Mutating a nanobody against Cas2

The surface covered by this nanobody lies on Cas2, a CRISPR-associated protein from Alphaproteobacteria. It spans parts of two helices, the neighboring strands and their connecting loops, and mixes hydrophobic side chains with charged ones, most of them acidic.

Target sequence: MAYFMINYDLEKSKDYQKLITELERLGAAKAALSSWFVELDNTTSEVRDHLSGFVDDDDILIVTAFITKPRYTRMKTPGHNWLNDRFN

Starting nanobody: QVQLVESGGGLVQAGGSLRLACIASGRIFSTYAIAWFRQAPGKEREFVAAIRWSDGRTYYGESVKGRFTISRDNAKNTVYLQMNRLKPEDTAVYFCAALYLIPSPSRWLRSADFWGQGTQVTVSS

Predicted complex (target, then binder):
């Protein structure tokens, strides 16, 4: 299993609900308005390729694999809990 | 966009063997794994085994570890489930399913995107 942070760039006129619904289906945890954590047994490219089907061709989507616990000042509760459940 | 067809079910005596096949067609490279699930009468559907298309990594449910073997034949777009040392509690309808991504095992039932129609396996004592 690998850990990924998923980031996208929200524009006020865009609807990212398709991406959000897919992230929730995969068990992702919201860390910020446009940042999520997810645990998958896939490569970074496989995650990007799949999730790219849930945004438009001109949308920003960033998939980052990580191993060490991210440091932060503030985080949405689901993301905070997600990290604490997996890092000690 | 992915169609899945199971075959190979039937009646077998306890201790016997069966081999199930799941034939995938359509847009199969949009999926990364094929999984087998089973559902016994009056029970919830449970995970049996899964295999990743790219490298053949396998995953097994605790109740079937050491008895069942999942394999793939990429030339035929087919995934096999070899079931050995069958027990009456293995009696169920067996379904294959395709997954886009591979989340934690606890989510695989909820994460399956395409399902076959199922094949009956009956193990007599």

Residues are numbered sequentially along each chain, without an antibody numbering scheme. All structures and affinities here are predictions, with no experimental measurement behind them.

At the start, the binder's CDR3 lies across the site, with Leu101 among target residues Leu26, Leu40, Asn42, Val47 and His50. From CDR2, Arg52, Arg57 and Tyr59 converge on target Asp41, while CDR1 touches target Glu46 through Tyr32. Each round mutates the working design, the best so far, and is compared with it.

Round 1 makes R52F and L101T. Binder Arg52 forms a salt bridge with target Asp41 and hydrogen-bonds to its backbone, and Leu101 occupies the largely hydrophobic patch around target Leu40. Predicted affinity falls sharply, so the starting design stays. The variant has no reliable docked position from which to read contacts. Phenylalanine cannot pair with an acid and threonine offers less nonpolar surface than leucine, so either could be responsible.

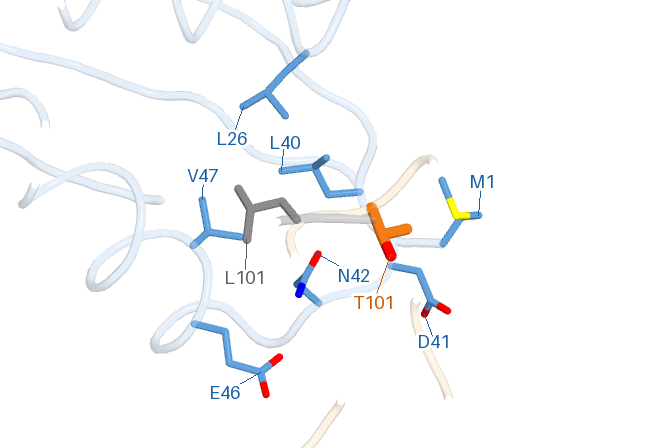
The L101T site, with the old side chain in gray, the new one in orange and target residues, including Leu26, Leu40 and Val47, in blue. Each close-up shows one of several predicted models, with close polar atoms joined by dashes; a bond that most other predictions lack is treated as absent in the text.

Round 2 brings S104R and S111A to CDR3. Ser104 only grazes target Met1 and Glu39, and Ser111 hydrogen-bonds through its backbone to target Arg25. Predicted affinity rises, and this becomes the working design. Arg104 lies against Glu39 and forms a salt bridge with it, despite the like charge of target Arg86 nearby. Ala111 keeps the backbone bond, which needs no hydroxyl, and binder Arg110 gains one to Arg25. The new charge pair is a plausible source of the gain, though the two mutations are not separated.

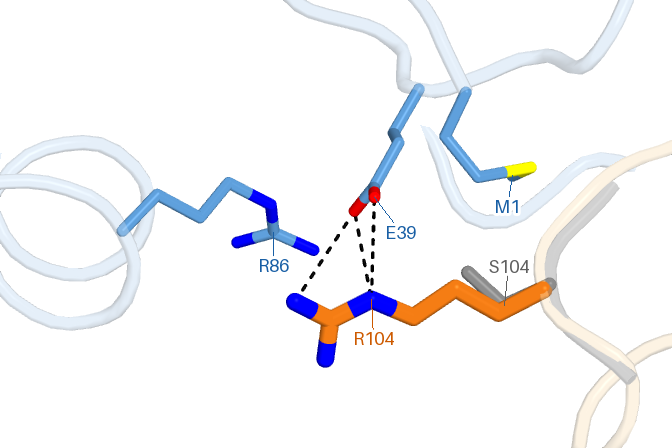
S104R with target Met1, Glu39 and Arg86.

Round 3 tries I102H and D113Y. Binder Ile102 rests on target Asp41 and uses its backbone to bond with Asp41 and Asn42. Binder Asp113 forms a salt bridge with target Arg25, close to the acidic Glu22. Predicted affinity is much lower, and the pair is dropped. His102 keeps the backbone bonds and adds side-chain bonds to the same residues, while Tyr113 touches Arg25 and hydrogen-bonds to Glu22. These additions may not repay the lost salt bridge and the cost of stripping water from a polar histidine.

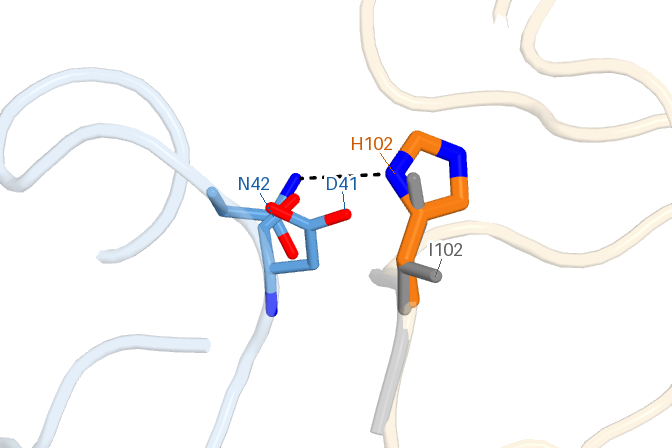
I102H with target Asp41 and Asn42.

Round 4 introduces L101P and R110P. Leu101 fills its patch on the target, and Arg110 makes the backbone bond to target Arg25. The variant is far inferior by the score and is set aside. The binder shifts: Pro101 loses target Asn42 and Val47, Pro110 hardly reaches Arg25, and binder Tyr32 and Arg107 come away from target Glu46 and Leu26, respectively. Proline restricts the backbone and lacks an amide hydrogen, so these substitutions probably distort CDR3.

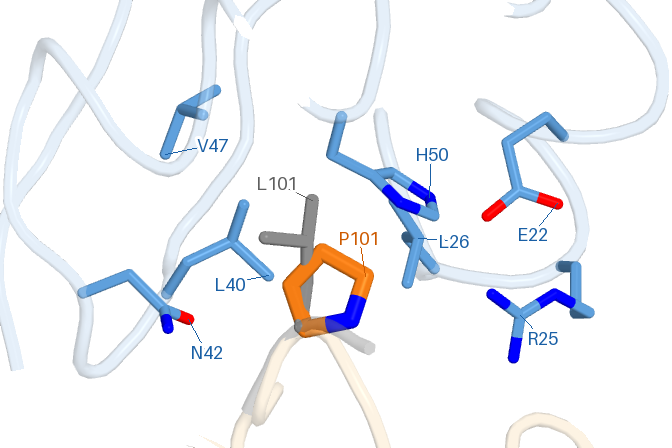
L101P with target residues including Leu26, Leu40, Asn42, Val47 and His50.

Round 5 combines P103T and D113P. Binder Pro103 sits against target Leu40, and Asp113 pairs with target Arg25. Predicted affinity decreases steeply, and neither mutation is kept. Thr103 touches target Leu26 instead of Leu40, and Pro113 meets Arg25 with no charge to offer. As in round 3, a large loss accompanies removal of this salt bridge, although losing the stiffness of Pro103 could also matter.

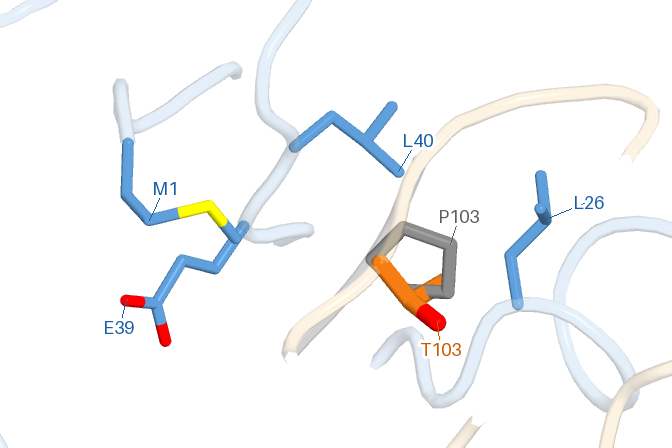
P103T with target Met1, Leu26, Glu39 and Leu40.

Round 6 makes two conservative mutations, T31S and R110K. Thr31 in CDR1 has no persistent contact, and Arg110 bonds through its backbone to target Arg25. Predicted affinity is higher, and both pass into the working design. Ser31 now lies against target Glu46, binder Tyr32 gives up that contact, and Lys110 retains the backbone bond. The smaller serine may let CDR1 settle differently, but this exchange of contacts does not clearly explain the gain.

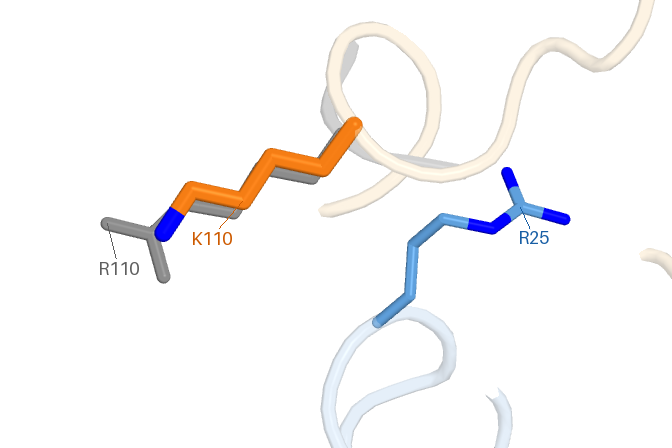
R110K with target Arg25.

Round 7 applies R52N, Y100T, R104E and A111E. Binder Arg52 and Arg104 pair with target Asp41 and Glu39, respectively. Tyr100 touches target His50 and makes a backbone bond to Asn42, and Ala111 makes one to Arg25. Predicted affinity falls a long way, leaving the working design unchanged. No dependable complex emerges. Removing both arginines and placing a glutamate where it would face Glu39 probably spoils the charge match.

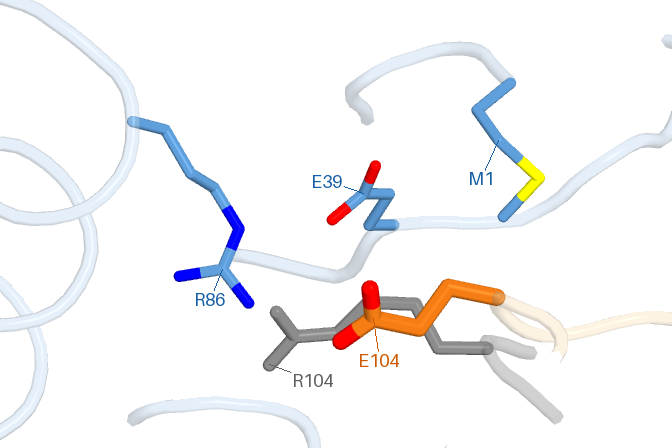
R104E with target Met1, Glu39 and Arg86.

Round 8 changes CDR3 with Y100K, S106A, W108Q and A112V. Tyr100 contacts target His50 and Asn42, Ala112 has a backbone bond to target Arg25, and Ser106 and Trp108 make no lasting contact. This variant is superior by the score and becomes the working design. Lys100 still lies against His50, though without the Asn42 bond, Val112 keeps the Arg25 bond, and Ala106 and Gln108 stay clear of the target. Elsewhere, binder Tyr59 gains packing against target Asp41, and Arg104 against target Met1. Extra positive charge near an acidic surface or a better seated loop may help, but no single mutation can be credited.

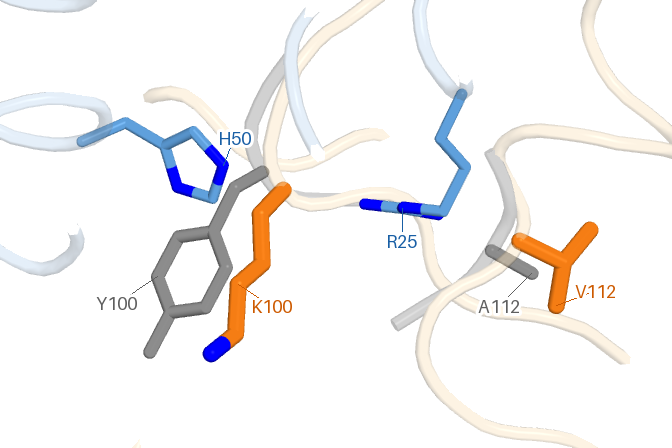
Y100K and A112V with target His50 and Arg25.

Round 9 tests S30R and R104K. Binder Ser30 just brushes target Glu46, while Arg104 touches target Met1 and pairs with Glu39. Predicted affinity is far lower, and the working design stands. Lys104 reproduces the arginine's contacts, salt bridge included. Arg30 finds no stable partner, and its neighbor Ser31 loses Glu46. A disturbed CDR1 could be the cause, or lysine may be a poorer partner for Glu39 than the broader arginine.

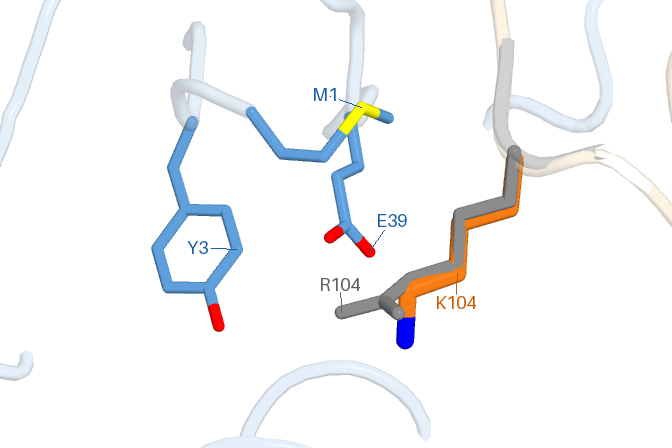
R104K with target Met1, Tyr3 and Glu39.

Round 10 makes S31F, R57Q, I102E and R107Y. Binder Ser31 touches target Glu46 and has a backbone bond to Asn42, Arg57 forms a salt bridge with target Asp41, and Ile102 lies along Asp41 and Asn42. Arg107 hydrogen-bonds to the backbone of target Glu24 and rests on Leu26 and Gly27. Predicted affinity decreases greatly, and the set is discarded. With no trustworthy placement of the binder, the cause is uncertain, but losing a positive partner for Asp41 while adding an acid beside it is likely to be unfavorable.

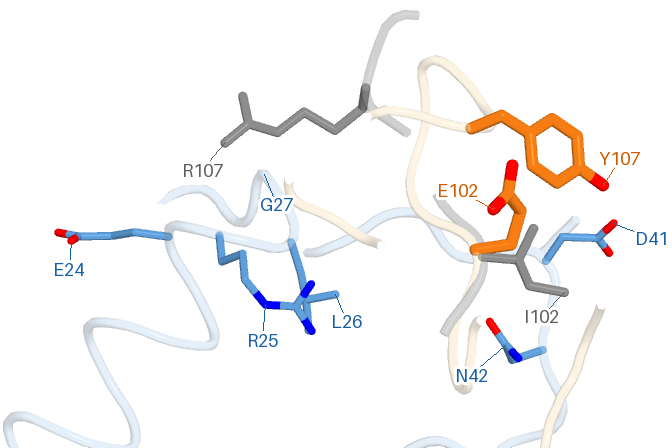
I102E and R107Y with target Asp41, Asn42 and Glu24 through Gly27.

Round 11 pairs S31K with R107F. Ser31 contacts target Asn42 and Glu46, and Arg107 contacts target Glu24, Leu26 and Gly27. By the score the variant is much inferior, and it goes no further. Neither new side chain holds on to the target. CDR3 gains backbone bonds to target Asn42 and Glu39 and a Pro103 contact with Leu26, but Leu101 loses target Val47, Arg104 loses its salt bridge, and Val112 loses its bond to Arg25. Arg107 may help position the whole loop by bonding to backbone near the helix end, which phenylalanine cannot do.

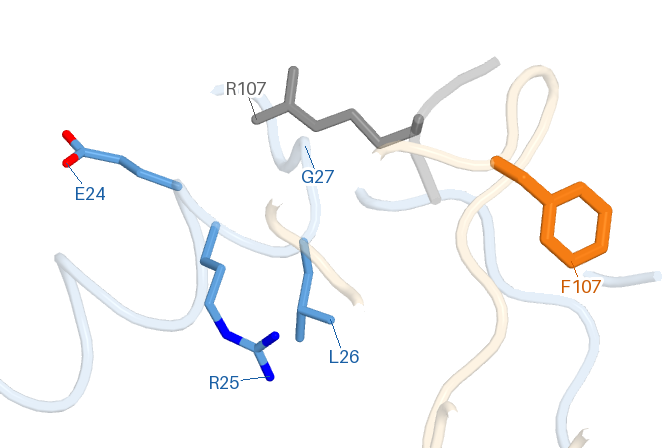
R107F with target Glu24, Arg25, Leu26 and Gly27.

Round 12 combines L99E with R107F. Binder Leu99 has no regular target contact, while Arg107 lies at target Glu24, Leu26 and Gly27. Predicted affinity falls heavily, and both are rejected. Neither Glu99 nor Phe107 engages the target. Binder Leu101 again loses Val47, Pro103 moves from Leu40 to Leu26, and Tyr59 stops packing on Asp41, although Arg104 gains a backbone bond to Glu39. The similar rearrangement in both rounds points toward R107F, without clearing its partners.

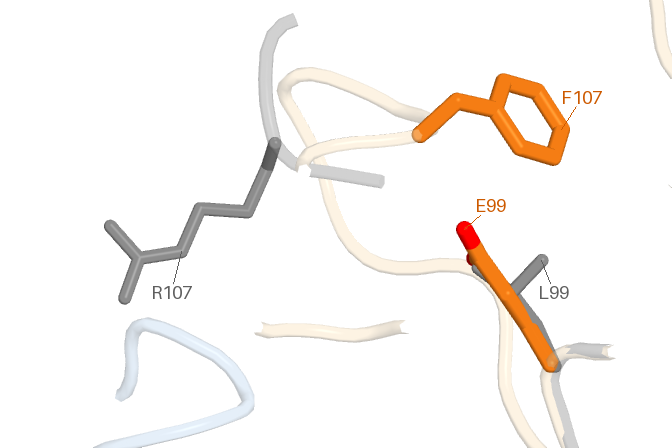
R107F and L99E, with the old binder laid onto the new pose and no target residue near enough to draw.

Round 13 brings S30N, Y59L, L101F and I102W. Ser30 skims target Glu46, Tyr59 hydrogen-bonds to and rests on target Asp41, and Leu101 and Ile102 sit at the center of the interface. Predicted affinity is markedly lower, so none is retained. The variant finds no convincing binding position. Adjacent aromatic rings may be too bulky for the center, and leucine cannot supply the tyrosine's hydrogen bond.

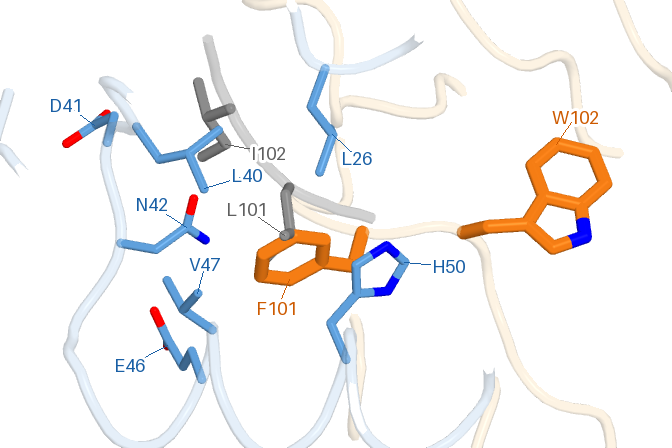
L101F and I102W with target residues including Leu26, Leu40, Asp41, Asn42 and Val47.

Round 14 makes L101E, I102V, P103E and A111L. Binder residues 101 to 103 cover target Leu40, Asp41 and their neighbors, and Ala111 bonds through its backbone to target Arg25. Predicted affinity decreases sharply, and the working design remains. The complex is too uncertain to assign contacts. Glutamates would put negative charge against hydrophobic residues and near target Glu39 and Asp41, a likely mismatch on both counts.

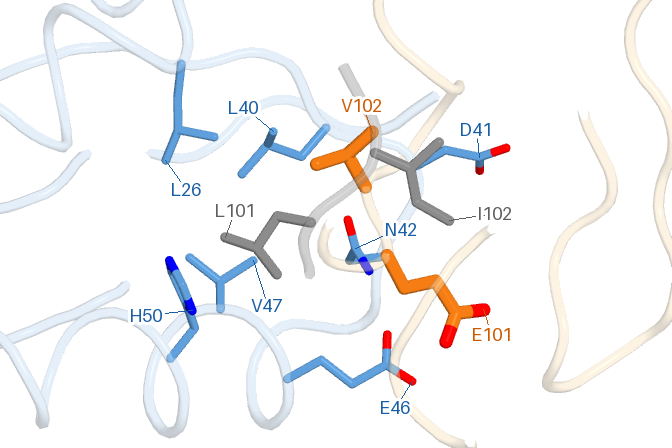
L101E and I102V laid onto the earlier design's pose, with target residues including Leu26, Leu40, Asp41 and Val47.

Round 15 tries R52L and K110R. Arg52 holds target Asp41 by a salt bridge and a hydrogen bond, and Lys110 by now makes only glancing contact with target Arg25. The variant is far inferior by the score and is not adopted. Leu52 has no steady contact, while Arg110 regains the backbone bond to Arg25. Since earlier working designs carried Arg110, the lost hold on Asp41 is the likelier cause.

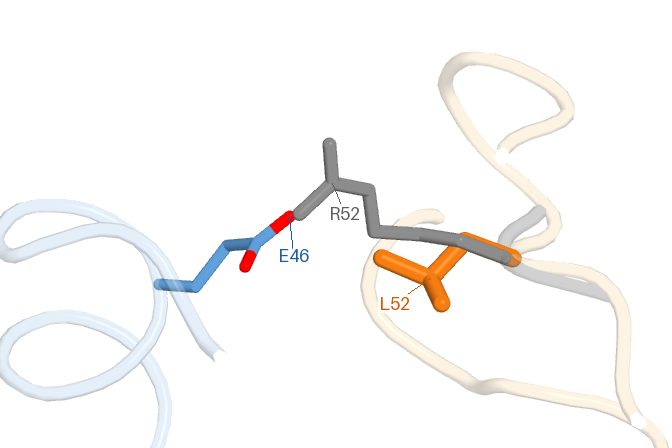
R52L with target Glu46, the old binder laid onto the new pose.

Round 16 makes R52N and K100N. Arg52 pairs with target Asp41, and Lys100 lies against target His50. Predicted affinity is much lower, and the mutations are dropped. Asn52 scarcely reaches Asp41, whereas Asn100 keeps the His50 contact and adds hydrogen bonds to His50 and, through its backbone, to Asn42. These apparently cannot make up for the missing salt bridge, though losing the lysine's charge may contribute.

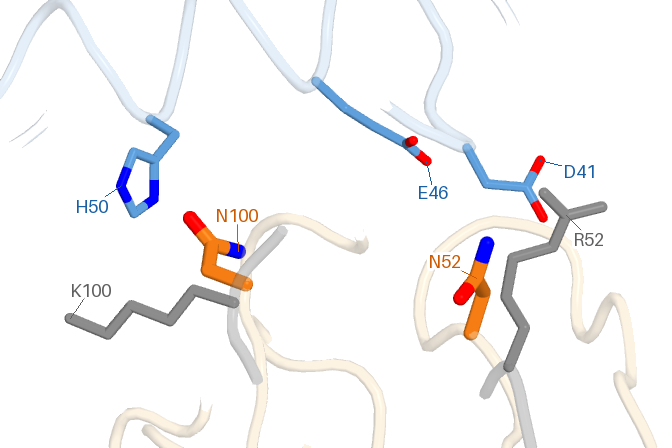
K100N and R52N with target Asp41, Glu46 and His50.

The best design overall is the one from round 8, carrying T31S, Y100K, S104R, S106A, W108Q, R110K, S111A and A112V. Its predicted affinity is far higher than that of the start, and its interface is modelled with confidence.

Final nanobody: QVQLVESGGGLVQAGGSLRLACIASGRIFSSYAIAWFRQAPGKEREFVAAIRWSDGRTYYGESVKGRFTISRDNAKNTVYLQMNRLKPEDTAVYFCAALKLIPRPARQLKAVDFWGQGTQVTVSS

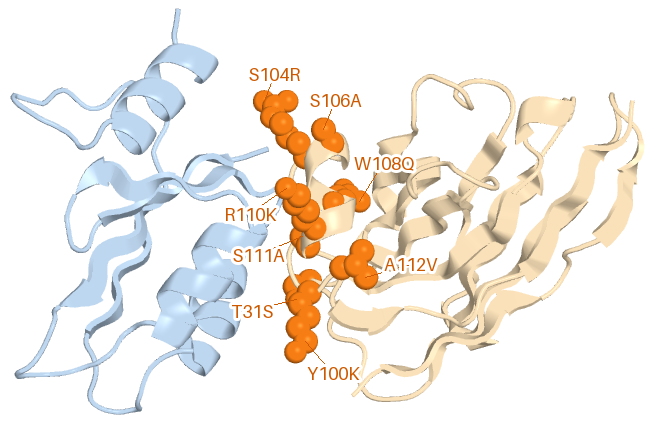
The whole final complex, with the target pale blue, the binder pale orange and side chains that differ from the start as orange spheres.

For this target, the predictions favor a hydrophobic center flanked by matched charges, with the caveat that no mutation was tested alone. At the center, they favor binder Leu101 against target Leu26, Leu40 and Val47, Ile102 with its backbone bonded to target Asp41 and Asn42, and Pro103 against Leu40. Around it, they favor Arg52, supported by Arg57 and Tyr59, at target Asp41, Arg104 at target Glu39, and Arg107 at the backbone of target Glu24. Target Arg25 is best met by an acid at binder position 113 and by the backbone of positions 111 and 112, where alanine and valine serve. A small serine at 31 fits beside target Glu46, and lysine at 100 fits beside His50.

The predictions argue against replacing Arg52, Arg107 or Asp113 with uncharged residues, putting acids at binder positions 101 to 104, adding prolines to CDR3, and enlarging the side chains at 31, 101 or 102. In these models, extra hydrogen bonds do not rescue a variant that has given up a salt bridge to target Asp41 or Arg25.